Interviewer: A phenylalanine sits on a loop of our target, a DUF6968 domain-containing protein from Pseudonocardiaceae, where two loops of the starting nanobody meet it.

The target reads: MDEHFPTEVVASRKLVGPNGPITVSIGRPRPFDETDPEGDHHCPVRIEGLEEDPVDLSVAGVDSLQALILALGAIGDRVGSARQDLSFLGRPELGLLASQRVSPESTVLSVRMSTA

The starting nanobody reads: QVQLVESGGGPVEAGGSLRLSCAASGRFHISQTFAWFRQAPGKEREFLSVLAWNTGRTSIADSVKGRFTMSRDPAKITVYLQMNGLKPEDTAVYYCAARIGYLIRKPDDPKYYDDWGQGTQVTVSS

What kind of evidence are we discussing?

Designer: Every structure and binding effect here is computed, and none is measured. Numbering runs sequentially along each chain, without an antibody scheme. Each mutant is compared with the template, the best design up to that point.

Interviewer: In the binder's CDR3, Tyr102 rests on that target phenylalanine, Phe32, and pairs backbones with target Ser58. Does Y102F do anything to binding at all?

Designer: Yes, it is predicted to strengthen it, and this mutant becomes the template. Phe102 keeps the backbone hydrogen bond and lies against Ser58, while binder Phe28 and Trp53 pick up target Pro104. Shedding the hydroxyl may let a ring of the same size settle more comfortably.

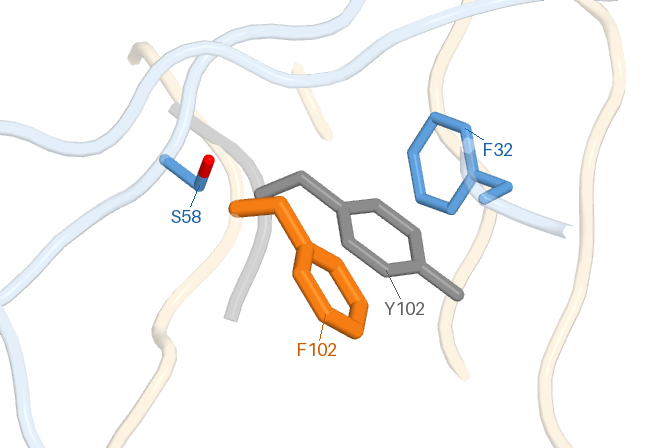
Y102F beside target Phe32 and Ser58, with the old side chain gray, the new one orange and target residues blue. Here and below, any dashes link polar atoms that lie close in one sampled model; some don't hold up in repeat predictions, and the text doesn't count them.

Interviewer: Asn54 in CDR2 hydrogen-bonds to the backbone of target Ala60, and Asp114 in CDR3 forms a salt bridge with target Arg78. What happens if we go with N54E and D114S?

Designer: Predicted binding gets much weaker, and no reliable pose emerges. Glutamate cannot donate a hydrogen bond as asparagine does, and serine lacks the charge for the bridge, so either could be responsible.

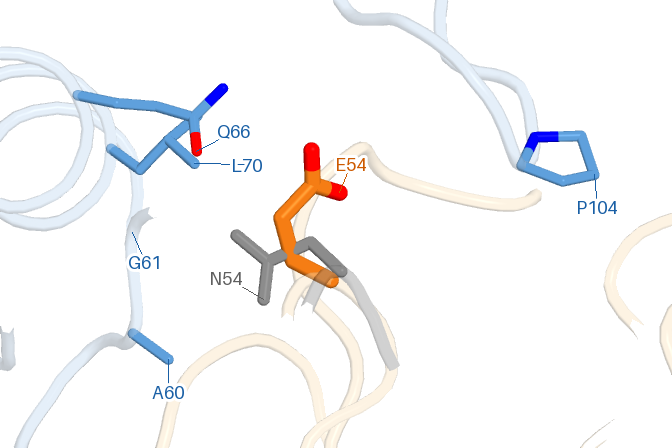
N54E laid onto the template's pose, near target Ala60, Gly61, Gln66 and Leu70.

Interviewer: Thr55 in CDR2 lies against target Ala60 and Gly61. How does the T55V mutant stack up against the template?

Designer: Ahead of it in the predictions, so we carry it forward. Valine keeps those contacts and adds target Asp40 and Val62. It has threonine's shape with a methyl replacing the hydroxyl, which probably suits this largely nonpolar patch.

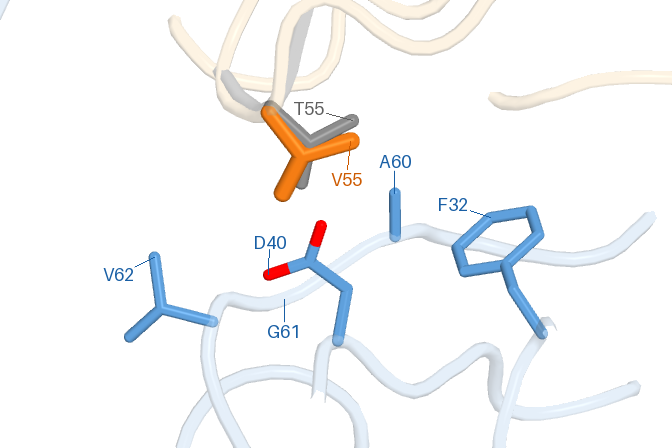
T55V with target Asp40, Ala60, Gly61 and Val62.

Interviewer: Ile104 in CDR3 touches target Phe5, Pro44, Leu57 and Ser58. I'm tempted to drop I104V from the panel. Would I miss a better binder?

Designer: No, it is expected to bind about the same, and isoleucine stays. The shorter valine still reaches Phe5 and Leu57, suggesting that the other contacts add little.

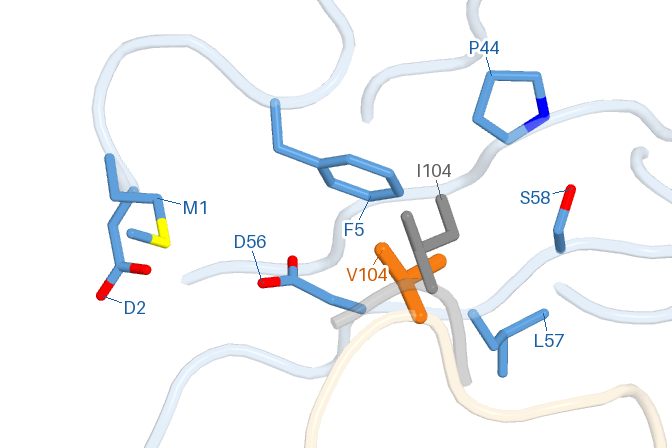
I104V among target Phe5, Pro44, Leu57 and Ser58.

Interviewer: Trp53 in CDR2 hydrogen-bonds to the backbone of target Pro104. Does W53M affect binding at all?

Designer: Yes, it weakens it in the model. Methionine finds no lasting contact, the pose shifts, and binder Phe28 also leaves Pro104. The indole probably holds its hydrogen-bond donor at a useful reach, and methionine's side chain has none.

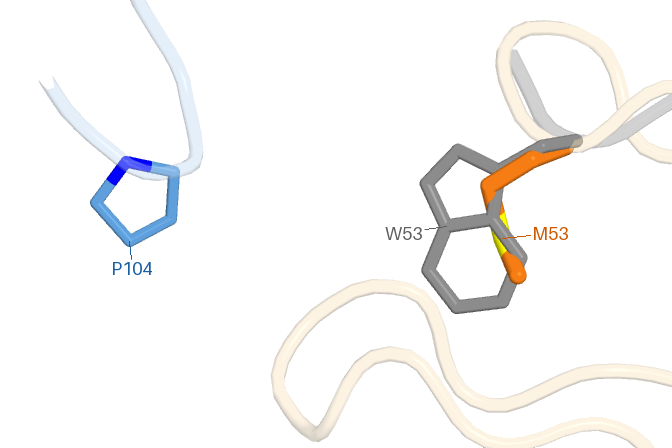
W53M beside target Pro104.

Interviewer: In CDR3, Leu103 grazes target Asp56 and Leu57, and Arg105 grazes target Glu3 and Phe5. What happens with L103M plus R105D?

Designer: Computed binding gets weaker. Met103 settles against Asp56, but Asp105 only brushes Glu3 and the pose shifts. A negative charge may be unwelcome by the target's acidic N-terminus, though the two substitutions cannot be separated.

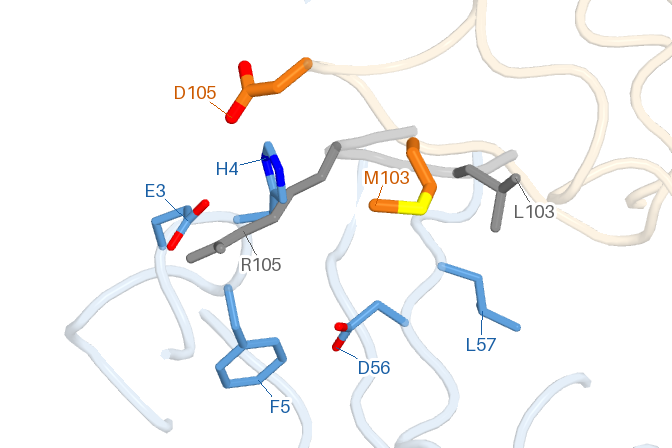
L103M and R105D with target Glu3, Phe5, Asp56 and Leu57.

Interviewer: Ser31 in CDR1 lightly touches target Val59 and Leu70. Arg57 in CDR2 leans on target Phe32 and forms a salt bridge with Asp40. How does S31W with R57L compare with the template?

Designer: Far behind it on predicted binding. The nanobody adopts a different pose, with Trp31 against target Leu70, Thr107 and Leu109, and Leu57 without a steady partner. The added bulk, the missing bridge or both may displace it.

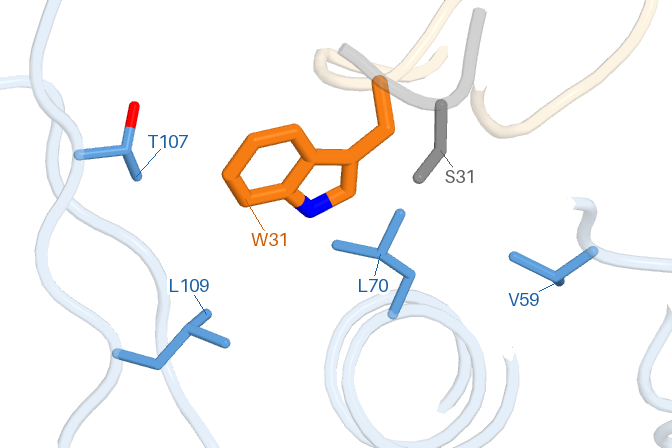
S31W with target Val59, Leu70, Thr107 and Leu109.

Interviewer: Ile30 in CDR1 nestles against target Leu70, Glu105 and Thr107. Would skipping I30N mean missing a better binder?

Designer: No, drop it; modelled binding declines. Asparagine hydrogen-bonds to Thr107, but that apparently doesn't repay the loss of isoleucine's nonpolar packing.

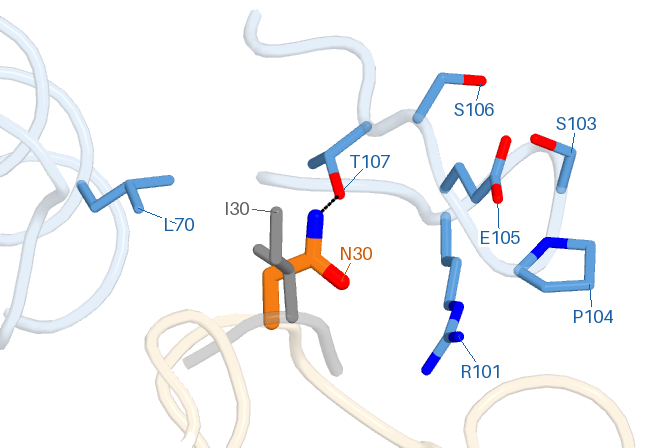
I30N near target Leu70, Glu105 and Thr107.

Interviewer: Phe28 in CDR1 rests on target Pro104 and shares a backbone hydrogen bond with target Ser103. Does F28Y do anything?

Designer: Yes, it weakens predicted binding. Tyrosine trades those contacts for packing and a hydrogen bond with target Arg101. The hydroxyl may draw the ring away from a better seat.

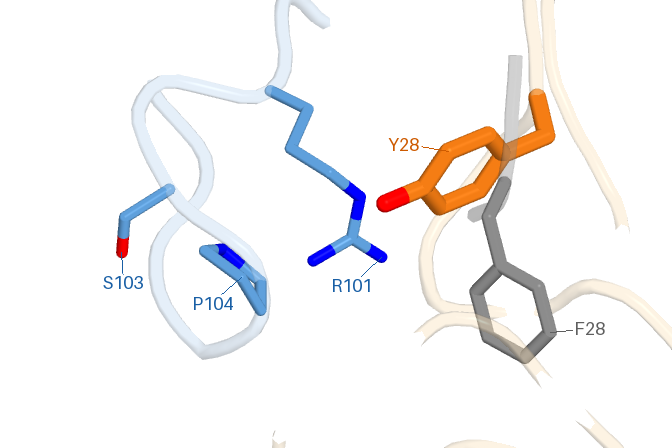
F28Y with target Arg101, Ser103 and Pro104.

Interviewer: In CDR3, Ile100 just reaches target Leu57 and Ala74, while Lys106 has no stable contact. What happens if we take I100L and K106T?

Designer: Binding is predicted to improve, and both enter the template. Leu100 sits against Ala74 and Arg78 on the target's helix, and binder Arg99 is no longer close to that like-charged Arg78. Thr106 has no steady partner in this model. Leucine's branching may fit the helix better, but neither substitution is tested alone.

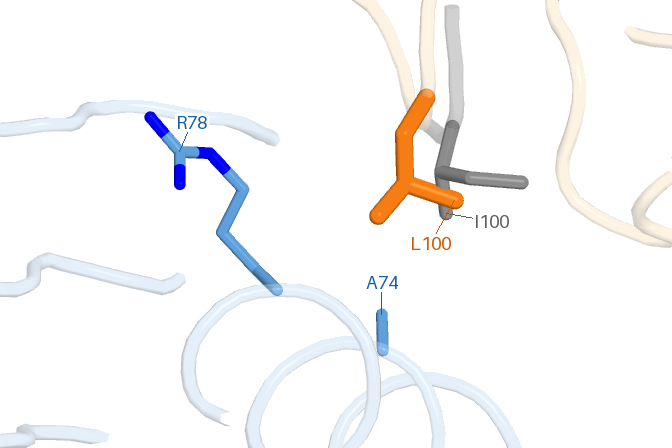
I100L beside target Ala74 and Arg78.

Interviewer: In this template, binder Phe28 lies against target Arg101. How does the F28I mutant stack up?

Designer: Behind the template, by the prediction. Ile28 makes a backbone hydrogen bond to Arg101, while binder Trp53 and framework Ile77 lose their hold on target Pro104. Together with the tyrosine result, that suggests a preference for a flat, wholly nonpolar ring.

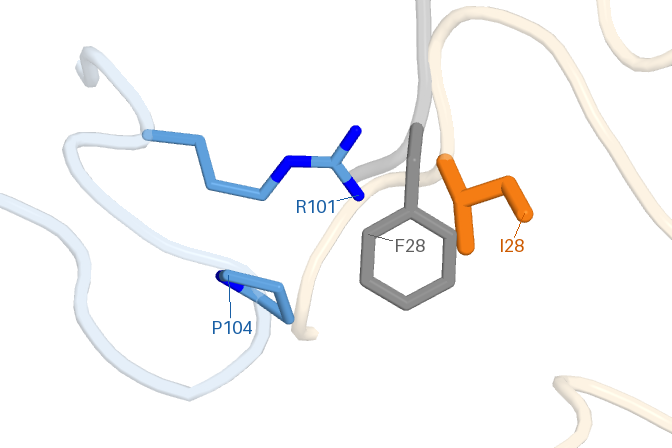
F28I with target Arg101 and Pro104.

Interviewer: Binder Ser31 still only skims target Val59 and Leu70. If I leave out S31N, do I lose a better binder?

Designer: No, computed binding declines sharply. Asparagine makes little contact itself, but binder His29 loses its hydrogen bonds to target Asp77 and Ser99. Position 31 may need to be small for its neighbours to seat, which would also fit the tryptophan mutant.

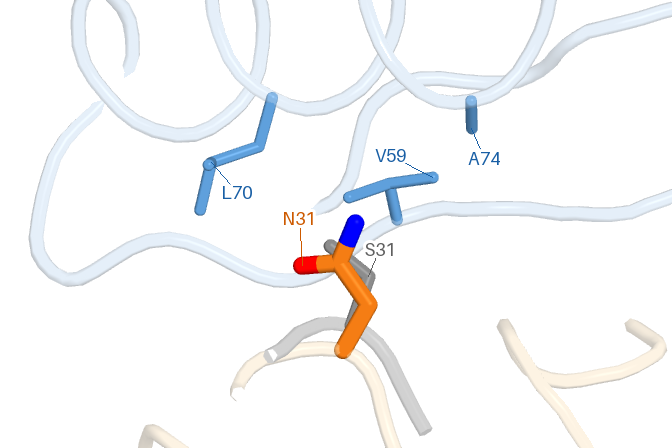
S31N near target Val59, Leu70 and Ala74.

Interviewer: Binder Phe28 leans on target Arg101, and Gly101 in CDR3 hardly touches target Ser58. Does pairing F28Y with G101D change binding?

Designer: Yes, it is predicted to weaken it greatly. Binder Asp101 meets target Leu57 and forms a salt bridge with Arg78, but the pose shifts, Tyr28 moves to target Gln100, and binder His29 loses its hydrogen bonds. Replacing glycine may strain the loop, though F28Y alone hurts an earlier template and may share the blame.

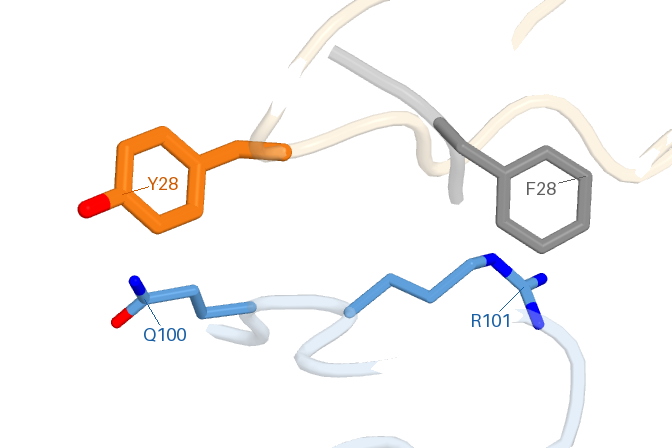
F28Y near target Gln100 and Arg101, with the old binder laid onto the new pose.

Interviewer: Binder Trp53 bonds to the backbone of target Pro104, and binder Arg57 holds target Phe32 and Asp40. What happens with W53Y and R57E?

Designer: Modelled binding gets much weaker, in a different pose. Tyr53 merely brushes target Arg101, and Glu57 has no lasting contact. Repulsion from Asp40 is a plausible cause, but losing the indole could matter too.

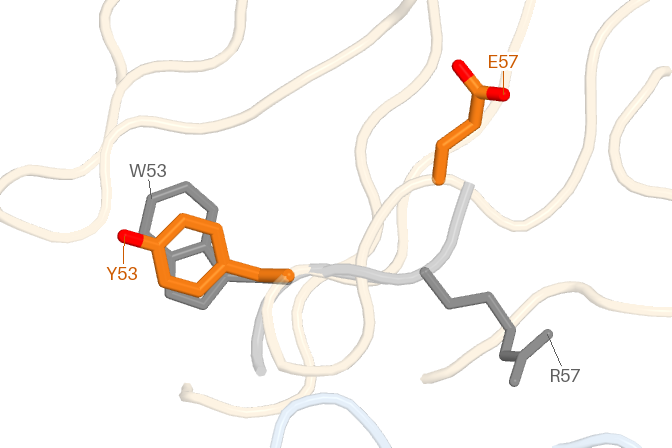
W53Y and R57E, with the old binder laid onto the new pose and no target residue near enough to draw.

Interviewer: Ala52 in CDR2 makes only glancing contact with target Ala60. Where does A52I stand against the template?

Designer: Ahead of it on predicted binding, so it becomes the template. Ile52 reaches target Phe32, and binder Arg57 adds packing against Asp40, its salt-bridge partner. The larger side chain probably fills space beside the aromatic ring.

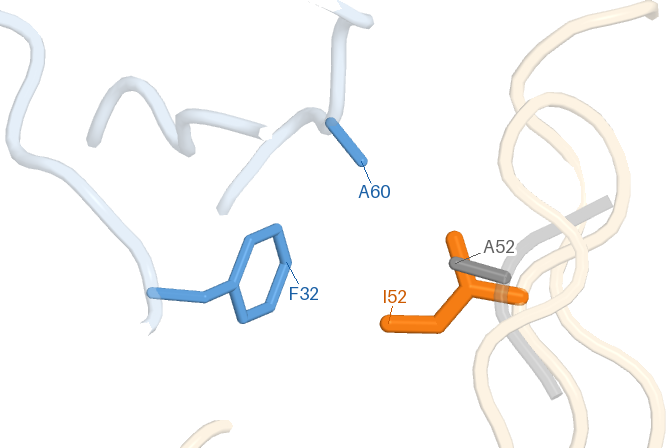
A52I with target Phe32 and Ala60.

Interviewer: Arg99 in CDR3 grazes target Asp56 and Leu57. I'm tempted to drop R99I. Would that cost me a better binder?

Designer: No, it is computed to bind about the same, so arginine stays. Ile99 rests on Leu57 and binder Arg105 gains a salt bridge to Asp56, but binder Leu100 loses target Arg78. The gains and losses may cancel.

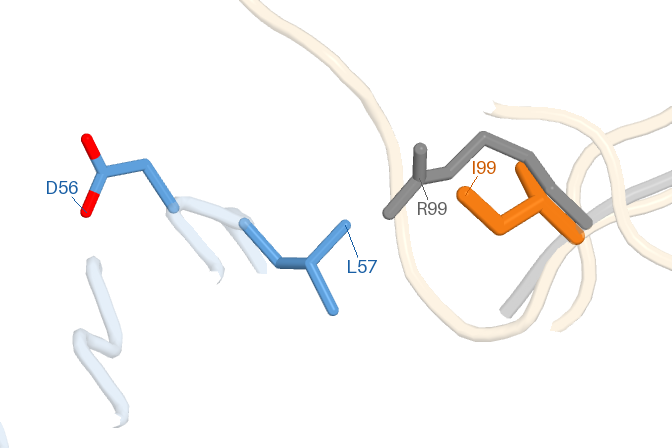
R99I beside target Asp56 and Leu57.

Interviewer: Binder Phe102 now sits among target Phe32, His42, Ser58, Val59 and Ala60. Does F102W do anything to binding?

Designer: Yes, it weakens it greatly in the prediction. Tryptophan keeps the backbone bond to Ser58 and touches Phe32 and His42, but loses the packing along Ser58, Val59 and Ala60. With tyrosine also behind phenylalanine, this niche seems sized for a plain phenyl ring.

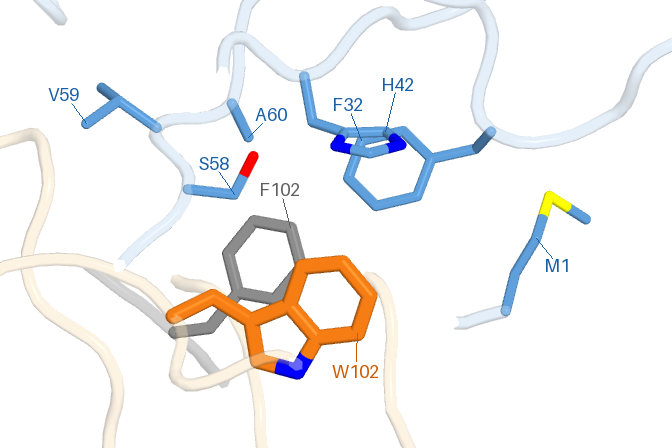
F102W among target Phe32, His42, Ser58, Val59 and Ala60.

Interviewer: Which design comes out best overall?

Designer: The one carrying A52I, T55V, I100L, Y102F and K106T. It is predicted to bind far better than the start, with a confidently modelled interface.

Its sequence is: QVQLVESGGGPVEAGGSLRLSCAASGRFHISQTFAWFRQAPGKEREFLSVLIWNVGRTSIADSVKGRFTMSRDPAKITVYLQMNGLKPEDTAVYYCAARLGFLIRTPDDPKYYDDWGQGTQVTVSS

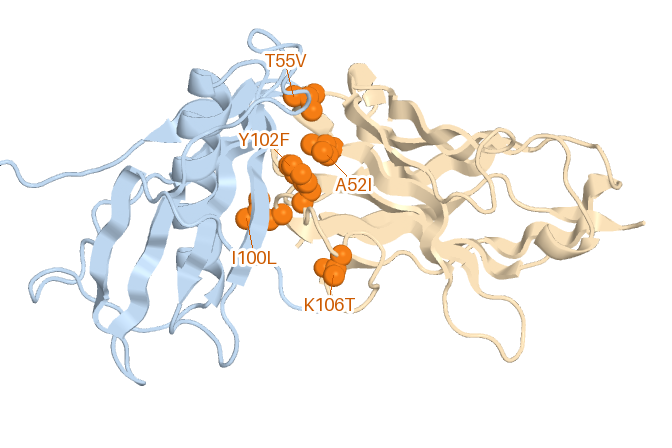
The whole final complex, with the target pale blue, the binder pale orange and side chains that differ from the start as orange spheres.

Interviewer: So what does this target want from a binder?

Designer: The predictions favor closely fitted nonpolar side chains around target Phe32 and the stretch from Ser58 to Val62: phenylalanine at binder position 102, isoleucine at 52 and valine at 55. Toward the target's Arg101 to Thr107 segment, they favor a plain aromatic ring at 28, a hydrophobic residue at 30 and tryptophan at 53. A small residue at 31 appears to let binder His29 bond to target Asp77 and Ser99.

Binder Leu100 against the helix, Asn54 at target Ala60 and Arg57 at target Asp40 also look worth keeping, though that evidence comes from paired substitutions. Binder residues 103 to 106 finish along the target's N-terminus, and positions 99 and 104 tolerate the changes tried.

The predictions argue against enlarging positions 31 or 102 and against trading nonpolar packing for a hydrogen bond at 28 or 30. They also suggest caution with new acidic residues in CDR2 and CDR3, since every mutant carrying one falls behind, although always alongside a second substitution.